# Mutating a nanobody against bacterial ferredoxin

Target, bacterial ferredoxin: MVSSSMTSQEIEACIKACLDCHQVCTEMVMHCLKQGGEHVEPSHIQAMLDCAEICQTSAHFMLRRSPLHGRTCEVCAEACERCASECGRFDDERMKACADACRTCARACRDAAPIALAA

Starting nanobody, numbered sequentially along the chain: QVQLQESGGGLVQAGGSLRLSCTASGRTDSESSFGWFRQAPGKDREFVAAIRGSTGSTDNAGSVKGRFTISRDNAKNTVYLQMNSLKPEDTAVYYCAATAREPDNPYRYSVYWGQGTQVTVSS

Here is the predicted structure of the unmutated complex.
Amino acid sequence: MVSSSMTSQEIEACIKACLDCHQVCTEMVMHCLKQGGEHVEPSHIQAMLDCAEICQTSAHFMLRRSPLHGRTCEVCAEACERCASECGRFDDERMKACADACRTCARACRDAAPIALAA
Amino acid sequence: QVQLQESGGGLVQAGGSLRLSCTASGRTDSESSFGWFRQAPGKDREFVAAIRGSTGSTDNAGSVKGRFTISRDNAKNTVYLQMNSLKPEDTAVYYCAATAREPDNPYRYSVYWGQGTQVTVSS
């Protein structure tokens, strides 16, 4: 099981990062739809939708201290890394901000799914 | 690929100390976490200690808290486990583990394992 030594401060930071990332990715889908062109490529839109969905789910699992939260955080970290890579392909400031929020969330989710889970 | 090489195991009397080392080669990065696990004969592998790559914060299993300390030297890609006040129940094969990005999916971190080093604590 995940060690109980994980601090409540680390969990709270991950919850905040996930909720922030959820909001940014959801808003960014609409931004991209308005931009058209490369912004609406299916893989790009999918990455943002996947990230938004799993971030909200991960935040909920952590808020209720579900024993499954480590596994959802693993998926969330992967989705956030993919989303950050997709957003980083674009130079506009909103896309850069999205990429940064996704990177922050990915790091927090990896901390919330510690290596101890491998046991 | 990631390869992990443990060293420092051996035979020690109860109450003694050992320091295990684990050196990583290959694809770890600054966000890779490292951990120590152990497996005694006839038992499941269990977590011992970990150090997070992103924050450097550490965790210890309750059974070794206050006796074992994990640390790392990023310049050498090496993690250490200082084991003090050893007890016969600490006898096990100790495995190093590290997280690293998968070669075929760089968005995902997976856990990679060393071959293990034997620690035997005599009464």

All structures and binding effects here are computed predictions, not measurements, and may be mistaken.

## R108Y

R108Y, in the binder's CDR3, ranked far lower than the starting template. The arginine had rested against target E78, whereas the variant could not be placed reliably. A neutral ring may have been a poor substitute for a flexible, positive side chain beside that acid.

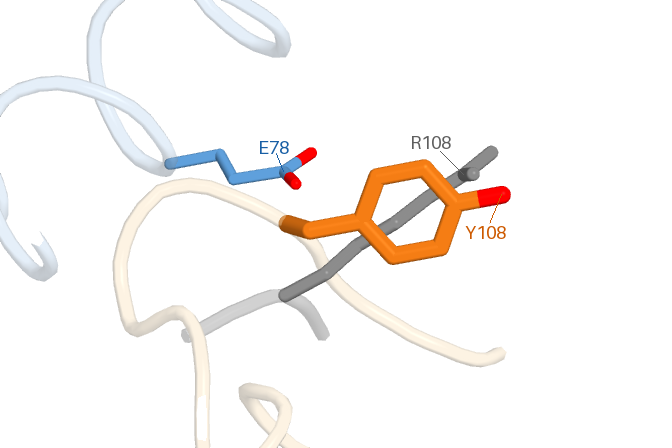
R108Y overlaid on the template's pose near target E78, with the old side chain gray, the new one orange and target residues blue. Here and below, any dashes link polar atoms that lie close in one sampled model; some don't hold up in repeat predictions, and the text doesn't count them.

## G35M, S54Y, S57R, V111W

Together, G35M, S54Y, S57R and V111W ranked higher and became the template. In CDR2, S57 had only hydrogen-bonded to target E10. Arginine formed a salt bridge there and reached far enough to hydrogen-bond with target Q9 and the M6 backbone. Y54 laid its ring against target R107, A108 and D111, replacing the serine's hydrogen bond to D111 with a backbone one.

In CDR1, M35 added a hydrophobic side chain against target I115 and A118, which glycine could not supply. In CDR3, W111 kept the valine's contact with target A118 but lost I115. The pose also shifted, and no single mutation could take the credit.

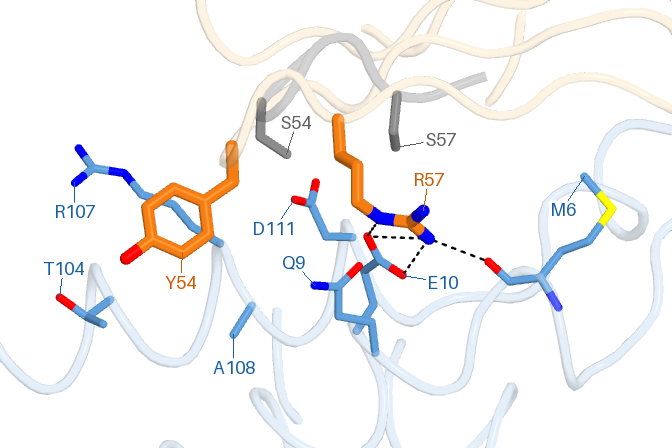
S54Y and S57R beside target M6, Q9, E10, R107, A108 and D111.

## R52M, R57L, R101W, Y109S

The variant with R52M, R57L, R101W and Y109S ranked lower. Binder R52 and R57 had formed salt bridges with target E10, and binder R101 with target E81. The hydrophobic replacements still touched the target in a shifted pose, but could not pair with those acids, which probably mattered. In CDR3, S109 stayed against target R110, as the tyrosine had.

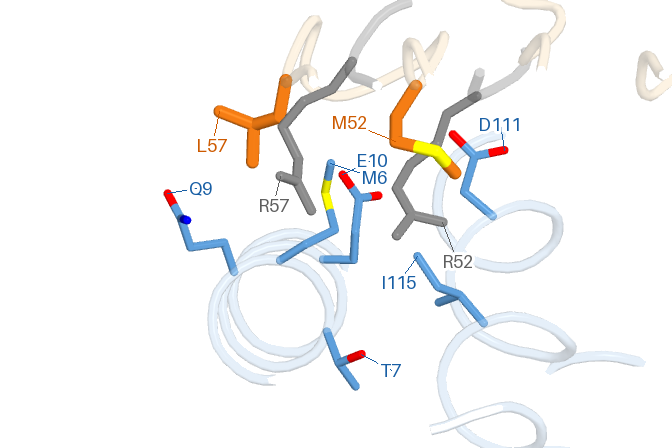
R52M and R57L near target M6, Q9, E10, D111 and I115.

## R57K, Y107S

Pairing R57K with Y107S gave a lower rank. Lysine hydrogen-bonded to the target's S5 backbone but, despite its charge, did not reproduce the arginine's salt bridge to E10. Binder R52 lost its own bridge to that residue as the pose moved. In CDR3, Y107 had covered target E81, R82 and S85, and the short serine no longer reached S85. Either change could have been responsible.

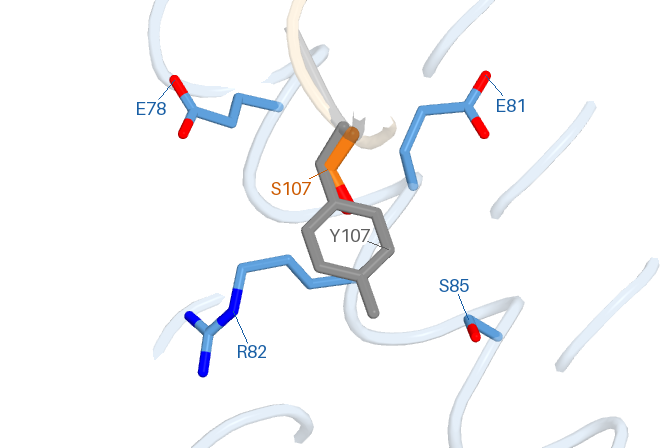
Y107S beside target E78, E81, R82 and S85.

## Y54F, T55E, D59E, Y107S

Y54F, T55E, D59E and Y107S ranked far lower as a set. With no dependable model of the complex, only the old contacts offered clues. Binder T55 had hydrogen-bonded to target D111, so glutamate there risked repulsion, and the ring at binder position 107 was removed again. Y54F kept its ring, while D59E lengthened a residue that had only grazed target M6 and I115.

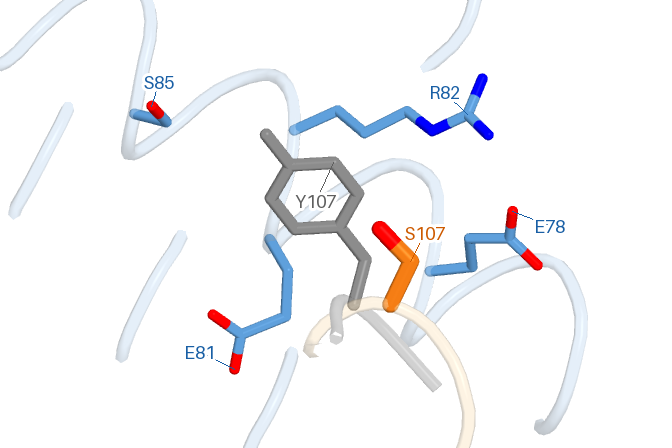
Y107S with target E78, E81, R82 and S85.

## R101P

On its own, R101P ranked lower. The CDR3 arginine had formed a salt bridge with target E81, and proline made no lasting contact. Binder Y107 gained a hydrogen bond to target S85, apparently too little to compensate. The lost charge pair was the simplest explanation, although proline could also have constrained the loop.

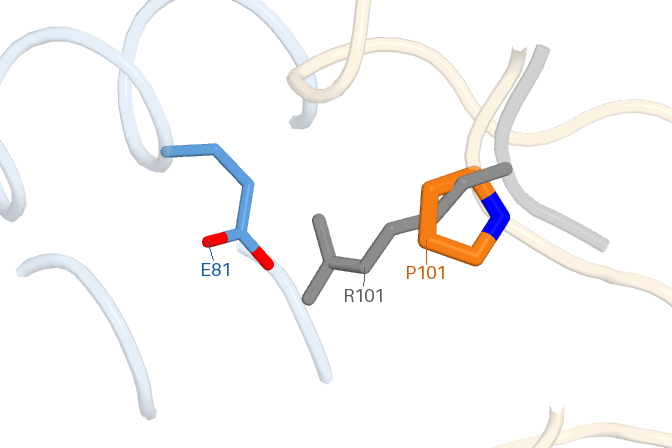
R101P next to target E81.

## R52W, R57F, N105F, Y109F

The aromatic substitutions R52W, R57F, N105F and Y109F ranked far lower. The binder's arginines had paired with target E10, and its N105 had hydrogen-bonded to target E78. Bulky, largely nonpolar rings likely suited those carboxylates poorly, though the pose was too uncertain to confirm it. Y109F, beside target R110, removed only a hydroxyl.

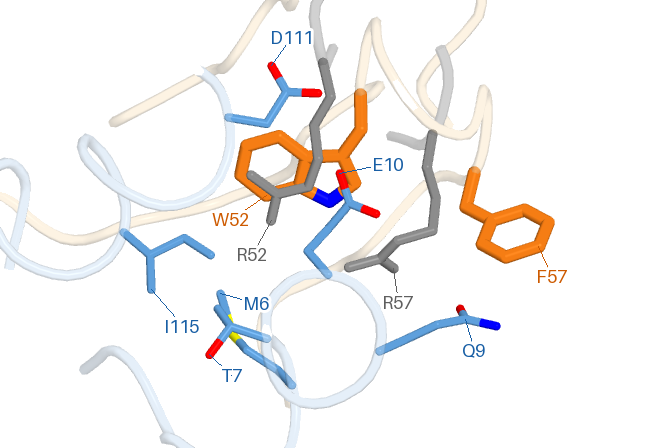
R52W and R57F near target M6, Q9, E10, D111 and I115.

## E31D, R57Y, D59E, Y107H

A far lower rank followed from combining E31D, R57Y, D59E and Y107H. In CDR1, D31 preserved the glutamate's salt bridges to target R107 and R110, and in CDR2, E59 picked up contact with target S5. The visible losses lay elsewhere: Y57 leaned on target E10 without the arginine's salt bridge or hydrogen bonds, and H107 fell short of target S85. Both losses echoed the R57K, Y107S variant.

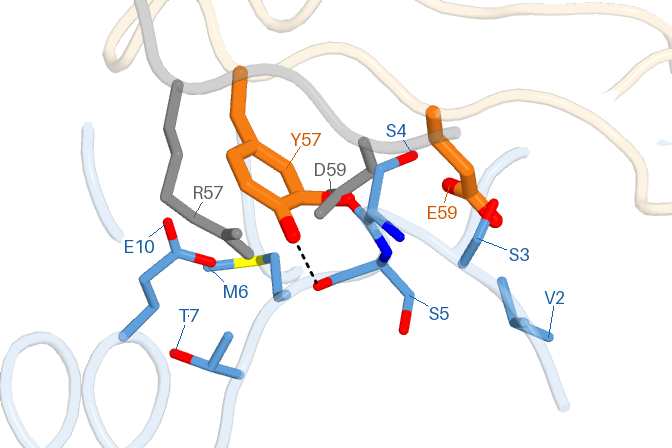
R57Y and D59E alongside target V2 through T7 and E10.

## T55N, Y109W

T55N with Y109W ranked higher, and both were carried into the template. Like the tyrosine, W109 lay against target R110, but it also contacted and hydrogen-bonded to target E81. An indole offers a broad face for an arginine and an NH for an acid, which plausibly suited this spot.

N55 lost the threonine's hydrogen bonds to target D111 and made no consistent contact. As the pose adjusted, binder S33 and M35 engaged D111 instead. The tryptophan looked the likelier contributor, but was not tested alone.

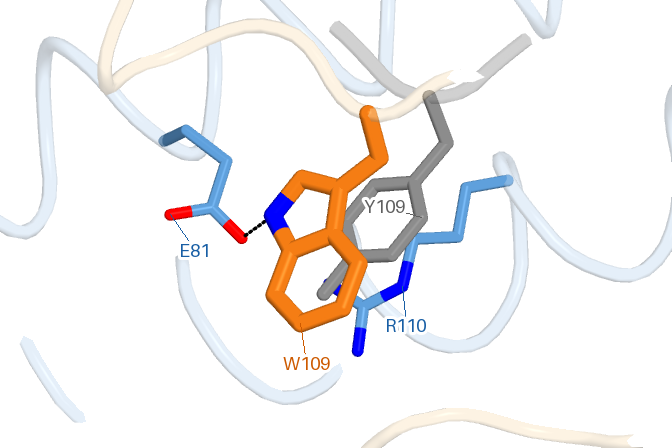
Y109W beside target E81 and R110.

## Y107E

Y107E ranked far lower than the updated template. The tyrosine had lain across target E81 and R82, and the variant had no trustworthy pose. Glutamate might have paired with R82, but it removed the ring and brought negative charge near target E78 and E81. Along with the serine and histidine variants, this suggested that the site favored a large ring.

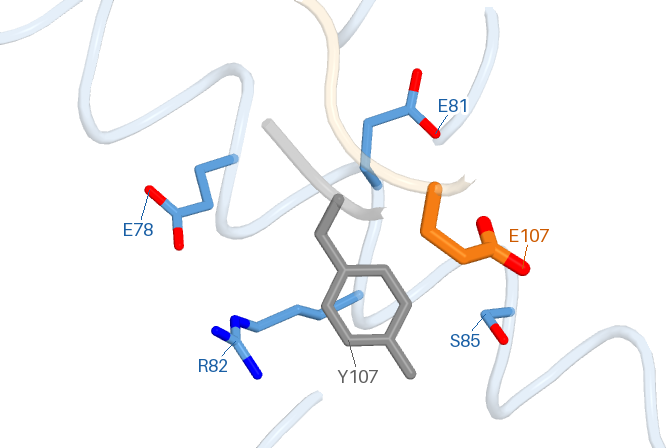
Y107E overlaid on the template's pose near target E78, E81, R82 and S85.

## E31D, Y54S, W109R, W111T

With E31D, Y54S, W109R and W111T, the design ranked far lower. R109 lost the tryptophan's hydrogen bond to target E81 and set a positive charge beside target R110. Binder W111 had contacted target D111 and P114 and hydrogen-bonded to the R110 backbone, whereas threonine merely brushed P114.

S54 still touched target R107, but the shorter D31 lost the salt bridges to target R107 and R110. Since aspartate had kept them in an earlier variant, the shifted pose may have been partly to blame.

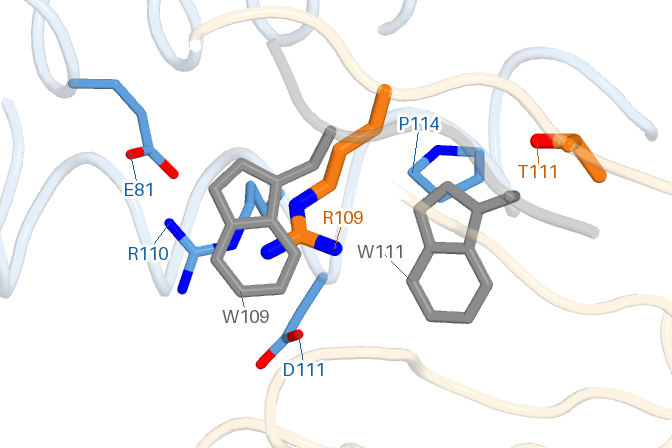
W109R and W111T among target E81, R110, D111 and P114.

## E31W

The single mutation E31W ranked far lower. Glutamate had bridged target R107 and R110, and with tryptophan no convincing complex emerged. A ring can stack on arginine, but this position seemed to need the negative charge, or to lack room for the bulk.

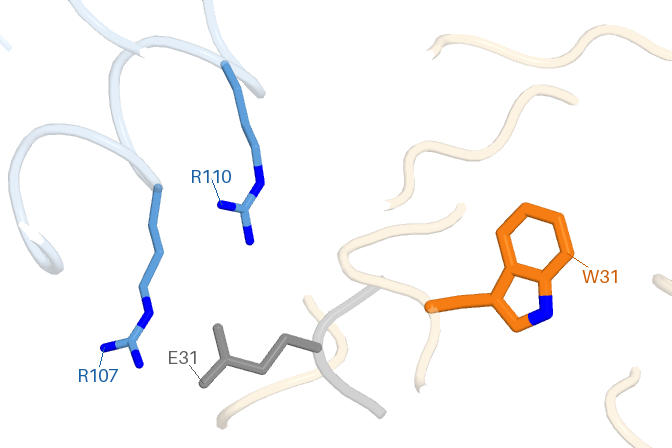
E31W overlaid on the template's pose beside target R107 and R110.

## T99L

T99L, in CDR3, ranked higher and became the template. Threonine had only skimmed target R110 and D111, while leucine settled against R110, perhaps using the nonpolar stretch of that side chain. The pose shifted too: binder M35 traded target D111 and I115 for L117 and A118, and framework F37 reached L117. The gain may therefore have come partly from reseating the binder's hydrophobic face.

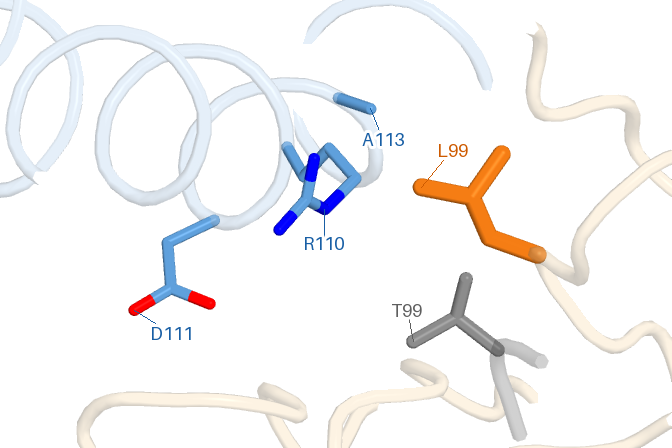
T99L near target R110, D111 and A113.

## R57S

Reverting to serine with R57S ranked lower. In this template, the arginine had hydrogen-bonded to target T7, touched Q9 and formed a salt bridge with E10. Serine managed only a hydrogen bond to E10, and binder E31 also lost its bridges to target R107 and R110. This isolated the arginine's value, which probably came from both reach and charge.

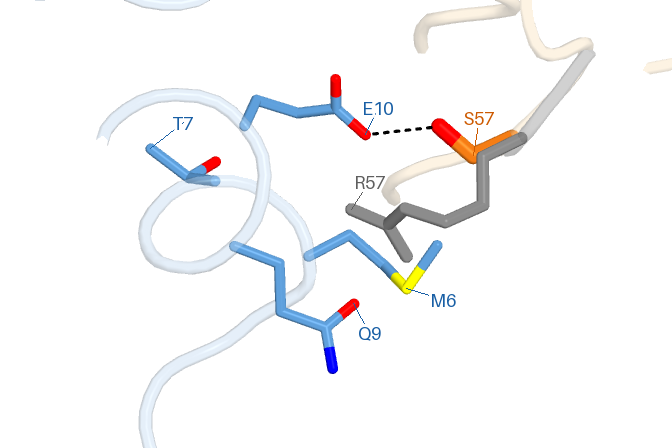
R57S beside target M6, T7, Q9 and E10.

## E31G, S33D

E31G plus S33D, both in CDR1, ranked far lower. Glycine removed the acid that had paired with target R107 and R110. The new aspartate replaced a serine only loosely touching target R110, D111 and P114, where D111 could have repelled it. The binder's placement was unresolved, so these explanations remained tentative.

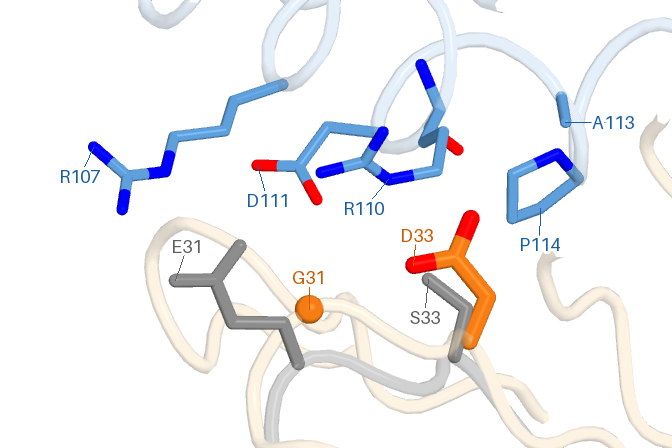
E31G and S33D overlaid on the template's pose near target R107, R110, D111, A113 and P114.

## S33A, Y54S, N55S, W109R

The combination of S33A, Y54S, N55S and W109R ranked far lower. It took away the rings that had rested on target R107 and R110, and again put an arginine near R110. Binder N55, which in this template hydrogen-bonded to target E10 and through its backbone to D111, was shortened, while S33A altered a marginal contact. No reliable pose was available to separate these effects.

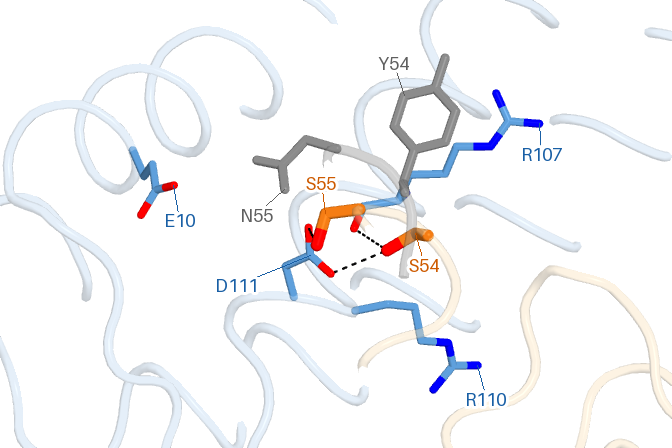
Y54S and N55S with target E10, R107, R110 and D111.

## R57Q, R108N

R57Q and R108N together ranked far lower. Binder R57 had formed a salt bridge with target E10, and binder R108 with target E78. Amides can hydrogen-bond but carry no charge, so weaker attraction at both sites may explain why the variant found no well-defined position.

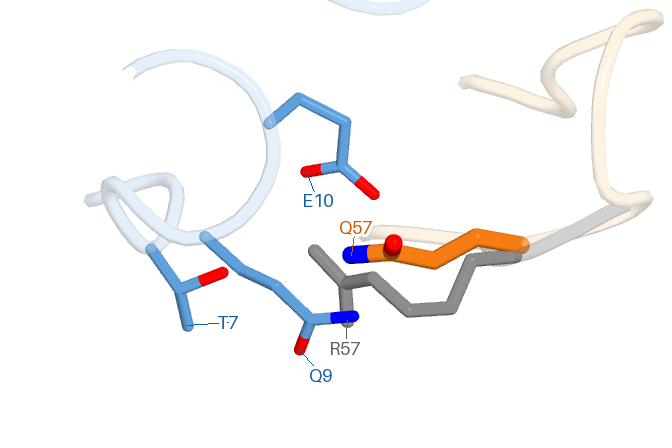
R57Q overlaid on the template's pose near target T7, Q9 and E10.

## L99R

L99R ranked far lower. Leucine had nestled against target R110, and the variant's binding mode was uncertain. Arginine likely brought like charges together where a nonpolar side chain had fitted.

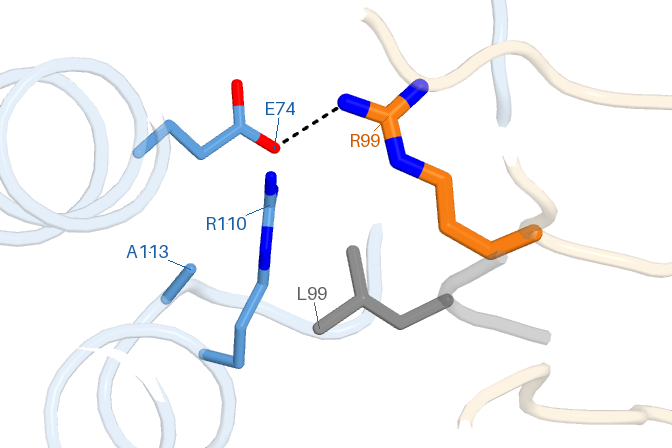
L99R near target E74, R110 and A113.

## The resulting design

The best design was the template established by T99L. It carried G35M, S54Y, T55N, S57R, T99L, Y109W and V111W, ranked far higher than the start and had a confidently predicted interface.

Final sequence: QVQLQESGGGLVQAGGSLRLSCTASGRTDSESSFMWFRQAPGKDREFVAAIRGYNGRTDNAGSVKGRFTISRDNAKNTVYLQMNSLKPEDTAVYYCAALAREPDNPYRWSWYWGQGTQVTVSS

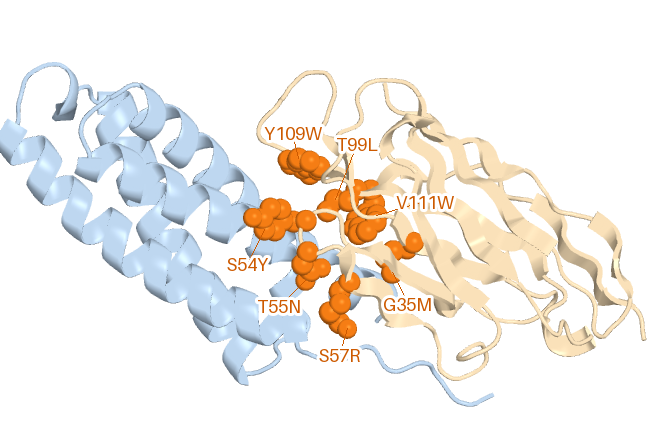
The whole final complex, with the target pale blue, the binder pale orange and side chains that differ from the start as orange spheres.

## What this target wants

The predictions favored matching the target's charges site by site. On the binder, that meant R52 and R57 at target E10, R101 at target E81, R108 at target E78, and E31 against target R107 and R110. Single mutations supported binder positions 31, 57, 101 and 108, while R52 was only changed in combinations. Hydrogen bonds from the CDR2 backbone to target D111, and from binder N105 to target E78, added to this polar network.

Around it, the models favored large, uncharged side chains: binder Y107 across target E81, R82 and S85, Y54 on target R107, and L99 and W109 on target R110. Binder M35 and W111, with framework F37, F47 and W113, covered the target's hydrophobic stretch from A113 to A118. Of these, only Y107 and L99 were tested individually.

The predictions disfavored trading salt bridges for neutral or bulky residues, shrinking the interface rings, placing an acid at binder position 107, and putting arginine at binder position 99, or probably 109, next to the target's R110.